# Fitting a minibinder to the charged and aromatic face of NinB

The site studied here on the NinB protein mixes two kinds of chemistry. Aromatic and aliphatic side chains lie among arginines, lysines and carboxylates, so a binder has to cover greasy surface without stranding charged groups away from water.

The target sequence was: MTEVSVLEAKWMQDGAGDWLCLRVPTALSAMDVVDELQPGKEYRAQIKRKGRSLDANAYCWVLMDKLAAHYGATKEGIYQEEIRQIAGVSDIVCVQEKAADELMRRWSGRGLGWMAEKAPSKLQGCANVTLWYGSSTYDTEQMARLIDRVVEDCREAGIETMTPQQLAALKSQWGEAQPIG

The starting design, a 92-residue minibinder, was: FDFDFFFFDFFDDDDDSDEEYKRKKKDFKALVYMHVLEDIIEDVAEELREGDPDNEELRILFYAAKSVYRQTKSKIPPSMIEYYEELKEAVR

Predicted complex (target, then binder):
Amino acid sequence: MTEVSVLEAKWMQDGAGDWLCLRVPTALSAMDVVDELQPGKEYRAQIKRKGRSLDANAYCWVLMDKLAAHYGATKEGIYQEEIRQIAGVSDIVCVQEKAADELMRRWSGRGLGWMAEKAPSKLQGCANVTLWYGSSTYDTEQMARLIDRVVEDCREAGIETMTPQQLAALKSQWGEAQPIG
Amino acid sequence: FDFDFFFFDFFDDDDDSDEEYKRKKKDFKALVYMHVLEDIIEDVAEELREGDPDNEELRILFYAAKSVYRQTKSKIPPSMIEYYEELKEAVR
């Protein structure tokens, strides 16, 4: 299917009827879309936000690096602790204790934010394993929660952060750049 | 597996309600879980086949992961599973 970046939109009316006008980056991208549409044929058009913005993610890593320096820790360790604290980005599974450690190893092998913790289960011979997802899987709400946590930790440590207005703009860019979901 | 591509291409946003949108987000997270479990199951199965088929720890993990995988998959809309399988095969 044909895809084009949209910068802004406006409504326009003329003798043919109502038009949804989309401003696009270049004339070639607009012409490519128009050239693929056949007169008289019915089409469905969808407008989706672009993929997630790297600016919000990059800012989080800058702050986590400063937190690590402040506490004498690693930014990787700070990241993992922030991930632990975010509700709704983990699952709990009950497995036989014999398999729990191997499950944890394989889960955590996927990357830094893919953490696992074992806890006692009421079922004999079993363990409850909490499995966290890496932040690459986060939706807009989950990423906003991560940003808010990191910013609050920075403020508690006396580390300068963006103003609330700047943060709101940054979070808005993340939401606007993400696919719907 | 490219979850950003899957998310962008599969999730048509002509849904008319916030409840349908929230349901689709929940289904997507279940799909991520299912995919990771599938990877673990496939890796463990290969290790059993090529190594020691009687390895007790791996056999227990295999059946535990398979049980959770089936429960998770059963909660995901079949059309979503179908697209996932098509995309996974296309990028092999």

All structures and binding changes described here came from computer prediction, and none was measured at the bench. Each mutant was made from the current lead, the best design up to that point, and compared with it. Mutations always refer to the binder.

## The contacts of helices 2 and 3

The first mutant combined K25N and E47Y in helix 2. Lys25 had formed salt bridges with the target's Asp139 and Glu141, while Glu47 had paired with target Arg106, close to the like charge of Glu102. Predicted affinity decreased sharply, and no reliable binding mode emerged. Losing the ion pairs was a plausible cause, though neither mutation was tested alone.

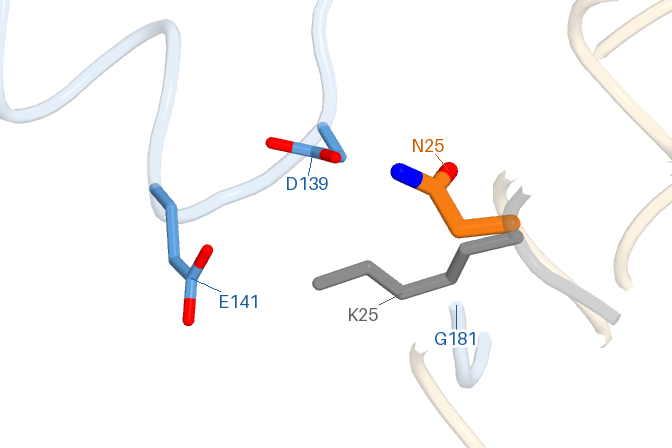
K25N overlaid on the earlier pose near target Asp139, Glu141 and Gly181, with the old side chain gray, the new one orange and target residues blue. These views use one predicted model apiece and draw its polar contacts as dashes; the text goes by what most predictions agree on, which may be fewer bonds.

E56R reversed a charge in helix 3, where Glu56 had paired with the target's Lys98. Predicted affinity stayed about the same, and the lead was unchanged. Arg56 now faced a like charge, but the binder shifted and traded contacts elsewhere, which may have offset the cost.

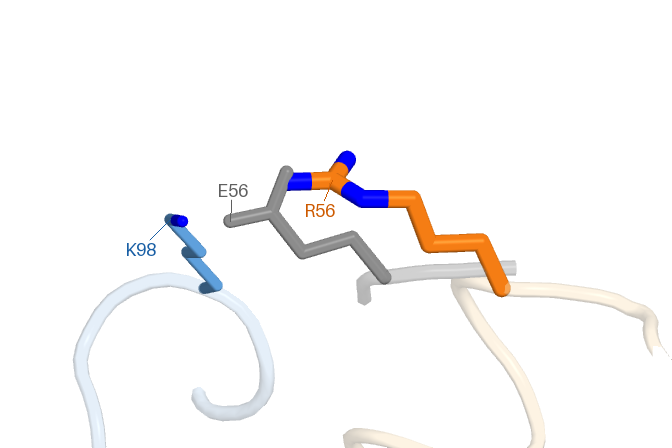
E56R beside target Lys98.

L61M replaced a helix 3 leucine that rested against the target's Glu102 and Leu103. The mutant was predicted to bind more weakly. It could not be placed with confidence, so one can only infer that branched leucine fitted this spot better than flexible methionine.

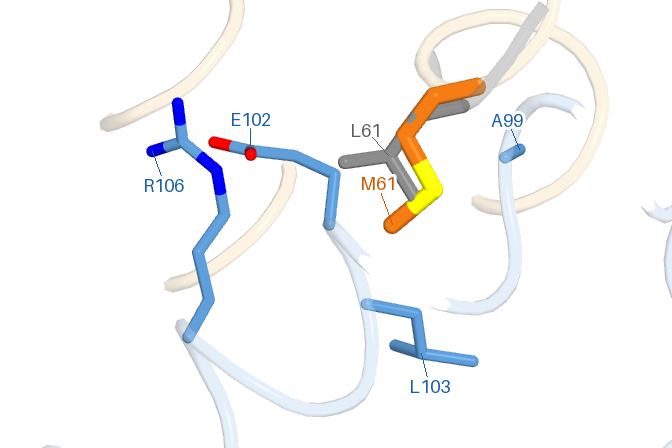
L61M overlaid on the earlier pose, with target Ala99, Glu102, Leu103 and Arg106.

Y33F removed the hydroxyl from a helix 2 tyrosine lying against the target's Asp91, Trp107 and Tyr133. This mutant was predicted to bind much more tightly and became the current lead. Phe33 kept both aromatic neighbors and exchanged Asp91 for target Val93 and Leu131, while binder Lys29 gained a hydrogen bond to the backbone of target Ser90. Burying a hydroxyl is costly without a good partner, so the plain ring probably settled more easily into this hydrophobic patch.

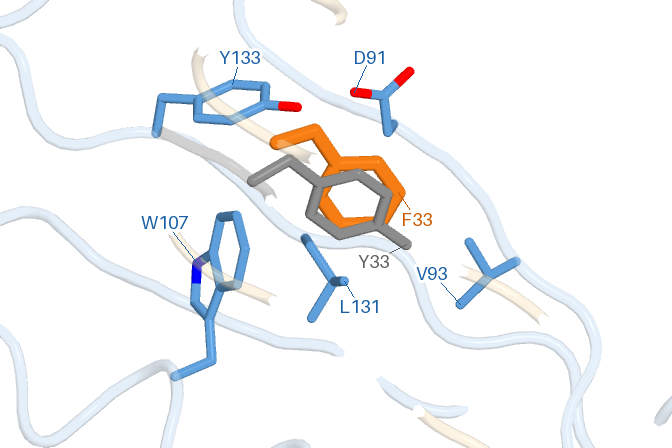
Y33F among target Asp91, Val93, Trp107, Leu131 and Tyr133.

D18P changed a helix 2 aspartate that had no lasting contact with the target. The calculation disfavored it. Pro18 made no steady contact either, but binder Phe8 moved from target Arg52 to Arg49. Proline restricts the backbone and may have repositioned the neighboring helix.

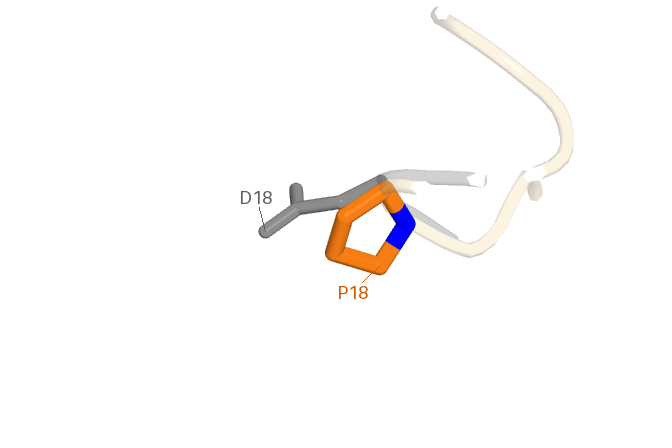
D18P, with the old binder overlaid on the new pose and no target residue near enough to draw.

In helix 3, I60M altered a side chain that touched the target's Gln96, Lys98 and Ala99. The predicted effect was neutral, and the mutation was not kept. Met60 retained only Lys98, suggesting that the other contacts contributed little.

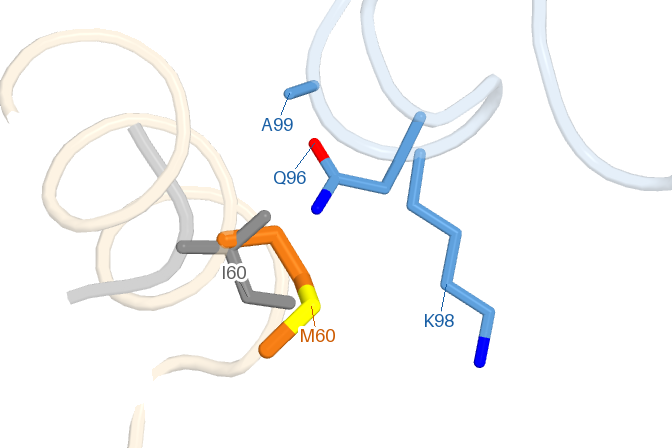
I60M with target Gln96, Lys98 and Ala99.

K29R and V32A came together in helix 2. Both original residues touched the target's Tyr133, and Lys29 also met Gly88, hydrogen-bonded to the Ser90 backbone and paired with Asp91. The pair was expected to reduce affinity. In a shifted pose, Arg29 only grazed target Val89 and Tyr133, Ala32 scarcely reached Tyr133, and binder Phe33 lost that ring. Either the bulkier cation or the smaller hydrophobe could have loosened the cluster.

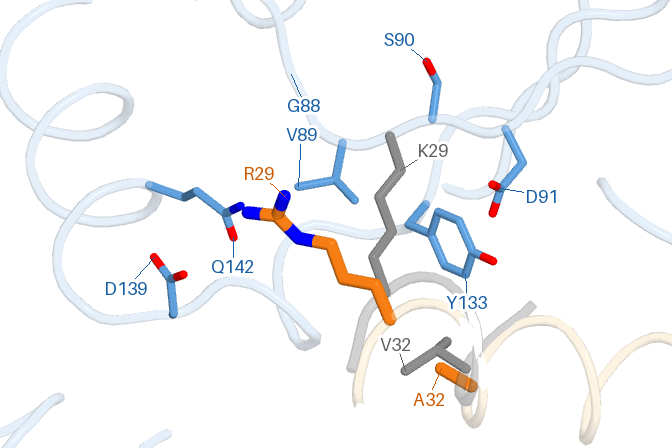
K29R and V32A near target Gly88, Val89, Ser90, Asp91 and Tyr133.

## Helix 1 and the edges of the site

The next mutant carried D4Y in helix 1 and A64V in helix 3. Asp4 had formed a salt bridge with the target's Arg52, and Ala64 had just brushed target Ala99. The predicted effect was negative. Tyr4 lay against target Gly51 and Arg52, and Val64 reached target Val95, while binder Phe8 left Arg52. These contacts did not reveal which mutation was responsible.

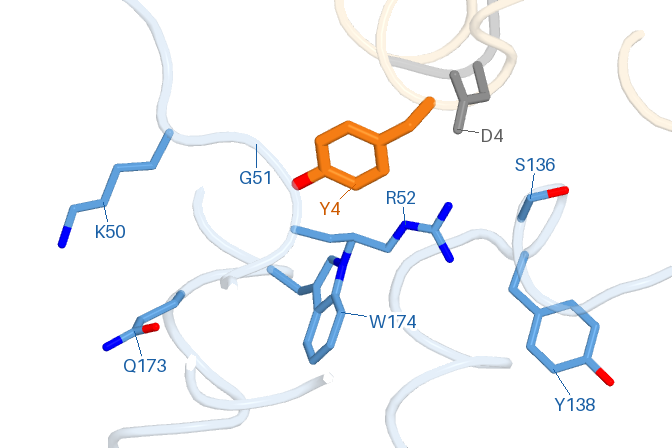
D4Y with nearby target residues, including Lys50, Gly51 and Arg52.

D12N neutralized a helix 1 aspartate with no steady partner on the target. Predicted affinity decreased. Asn12 lightly touched target Arg49, while binder Asp4 and Lys29 lost their salt bridges and Lys29 its hydrogen bond. The local contacts did not explain those wider losses.

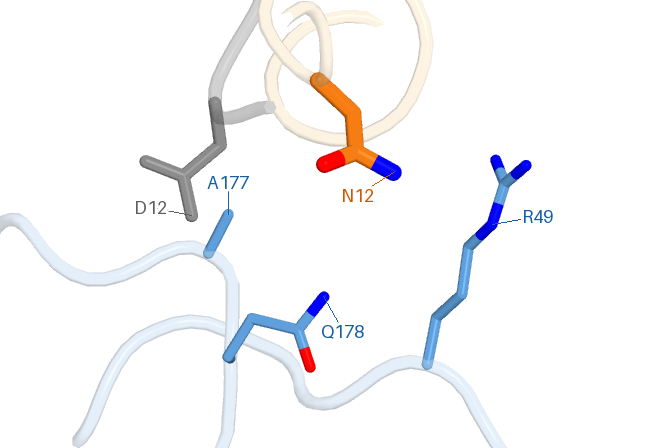
D12N near target Arg49, Ala177 and Gln178, with the old binder overlaid on the new pose.

## The tryptophan patch and its flanks

F5S was paired with V36E. Phe5, in helix 1, had no persistent target contact, whereas Val36, in helix 2, nestled against the target's Trp107, Arg110 and Trp114. The mutant was strongly disfavored by the calculation and had no dependable pose. A carboxylate beside two tryptophans would probably lose its water at a high price, even with an arginine nearby.

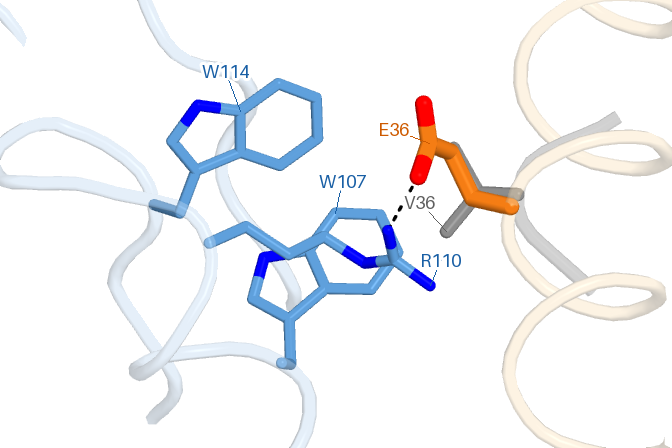
V36E with target Trp107, Arg110 and Trp114.

Another mutant combined V36E, at the same tryptophan contact, with R92Y at the binder's C-terminus, where Arg92 had no regular partner. Binding was predicted to be far weaker. The pose was again uncertain, and the shared glutamate was the likeliest cause.

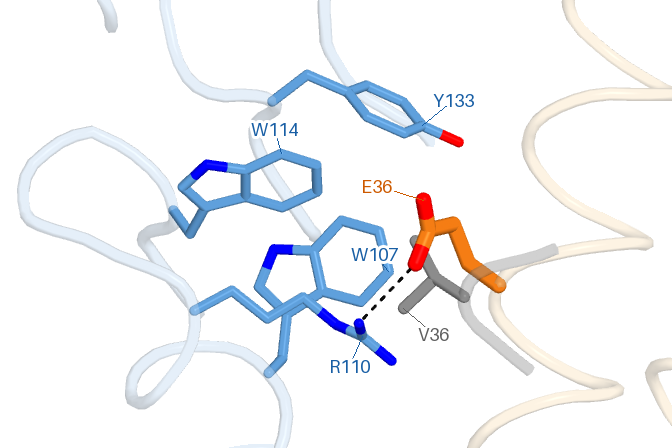
V36E with target Trp107, Arg110, Trp114 and Tyr133.

I60A and V68L redistributed bulk along helix 3. Ile60 had contacted the target's Gln96, Lys98 and Ala99, while Val68 had only skimmed target Val93 and Val95. Predicted affinity increased, making this mutant, which retained Y33F, the current lead. Ala60 still met Lys98 and Ala99, and Leu68 now sat against Val93. The longer side chain may have extended the hydrophobic cluster around binder Phe33, but the two mutations could not be credited separately.

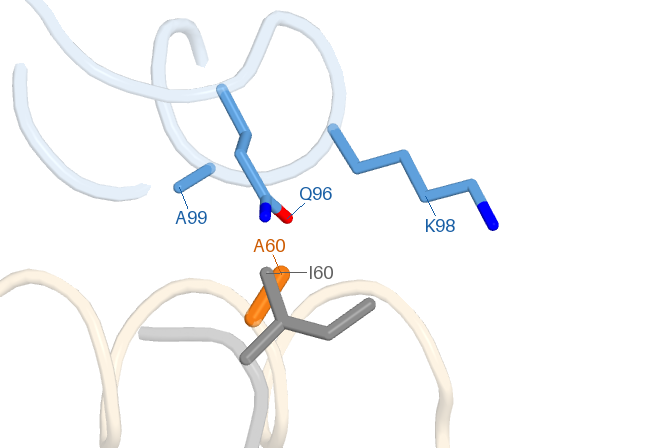
I60A beside target Gln96, Lys98 and Ala99.

D4N and F8H both changed helix 1. Asp4 had paired with the target's Arg52, and Phe8 had touched target Arg49, Gly51, Arg52 and Glu176, with a backbone hydrogen bond to Arg49. The calculation showed no clear preference, so the lead stood. Asn4 brushed target Gly175 and Ala177, and His8 leaned on Gly175. This region apparently tolerated more than one arrangement.

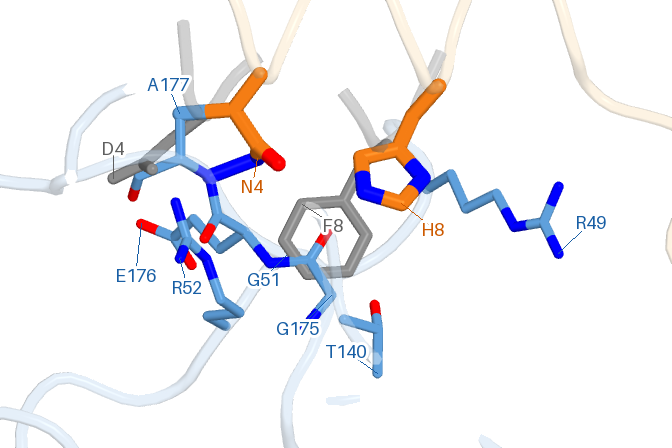
F8H and D4N near target Arg49, Gly51, Arg52, Gly175, Glu176 and Ala177.

F33V and V36E altered successive turns of helix 2. Phe33 had contacted the target's Val93, Trp107, Leu131 and Tyr133, and Val36 the two tryptophans and Arg110. The predicted effect was large and negative, with no trustworthy complex. Shrinking the ring probably left a gap, although the other V36E mutants had fared poorly without that change.

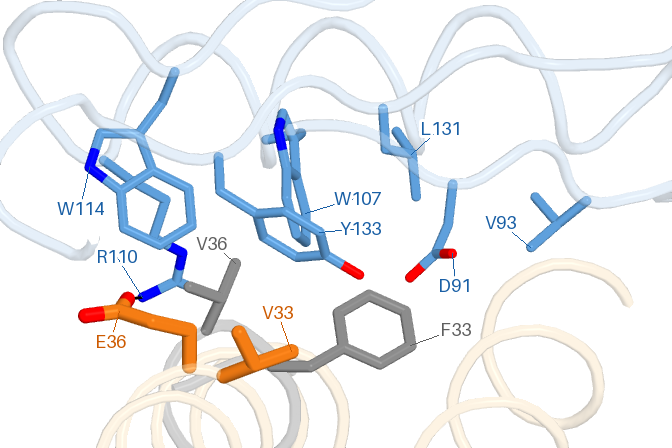
F33V and V36E among target Val93, Trp107, Arg110, Trp114, Leu131 and Tyr133.

D18E and V36L each added a methylene in helix 2. Asp18 had no stable target contact, and Val36 sat against target Trp107, Arg110 and Trp114. This mutant was predicted to bind more weakly. Glu18 remained unengaged, while Leu36 kept valine's neighbors and added target Tyr133, which binder Lys29 lost. Leucine may have crowded the site, though an effect of D18E could not be excluded.

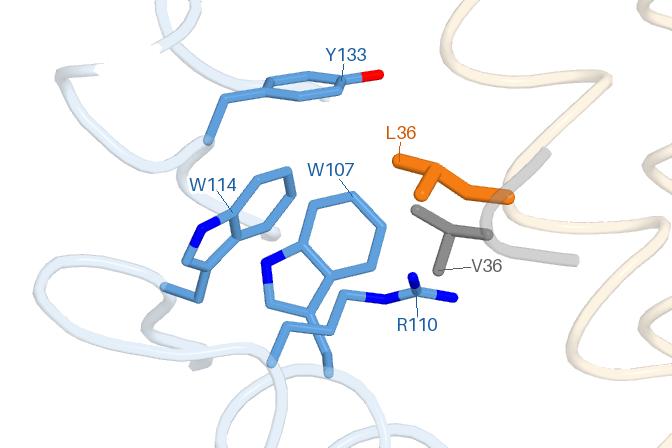
V36L with target Trp107, Arg110, Trp114 and Tyr133.

## The leucines of helix 3

L61Y and L68I changed two leucines, the first against the target's Glu102, Leu103 and Arg106, the second against its Val93. Predicted affinity fell steeply. Tyr61 added target Ala99 and Ile68 switched to target Val95, while binder Phe3, Phe7 and Lys29 lost contacts. The large ring may have levered the binder out of position, consistent with L61M, but isoleucine could also have contributed.

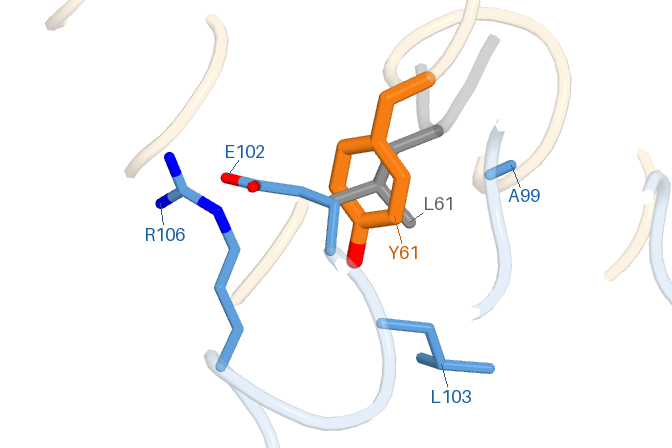
L61Y against target Ala99, Glu102, Leu103 and Arg106.

L58F enlarged a side chain that touched the target's Glu102. Affinity was expected to be essentially unchanged, and the mutation was not carried forward. Phe58 met the same glutamate, so its extra surface apparently found nothing more to cover.

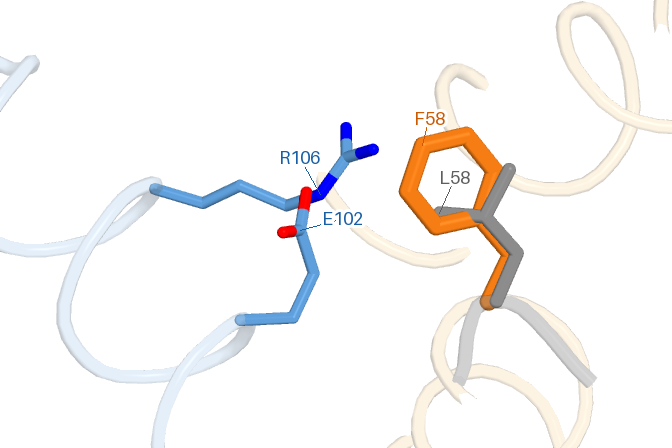
L58F near target Glu102 and Arg106.

## The whole interface

The best design overall carried Y33F, I60A and V68L, and was predicted to bind far more tightly than the start.

Its sequence was: FDFDFFFFDFFDDDDDSDEEYKRKKKDFKALVFMHVLEDIIEDVAEELREGDPDNEELRALFYAAKSLYRQTKSKIPPSMIEYYEELKEAVR

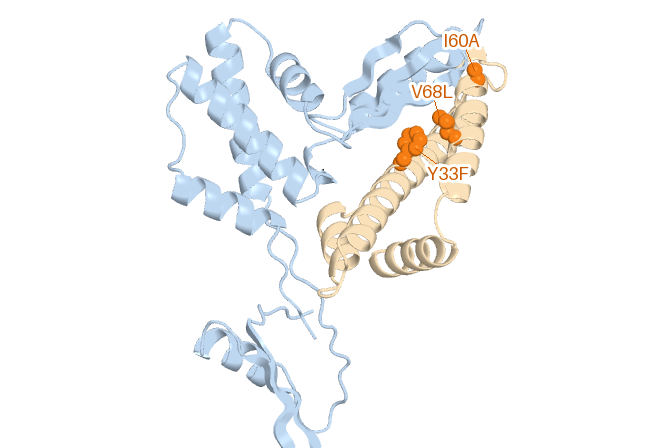
The final complex, with the target pale blue, the binder pale orange and the side chains that differ from the start as orange spheres.

The predictions favored a closely fitted hydrophobic center. On the binder, that meant a ring without a hydroxyl at position 33, facing target Val93, Trp107, Leu131 and Tyr133, and a compact valine at 36 against the tryptophans. Helix 3 did best with leucine at 61, and with alanine at 60 combined with leucine at 68.

Around that center, the favored design matched the target's charges: binder Lys25 met Asp139 and Glu141, binder Lys29 met Asp91, and binder Glu47 met Arg106. Support for these pairs, and for binder Val32 against target Tyr133, came only from double mutants. Binder positions 56 and 58 tolerated the substitutions tried, as did 4 and 8 in the D4N and F8H pair.

The calculations argued against a negative charge at position 36, probably against extra bulk there, and against methionine or tyrosine at 61. They also disfavored proline at 18 and asparagine at 12, even though neither position had a steady target contact when it was mutated.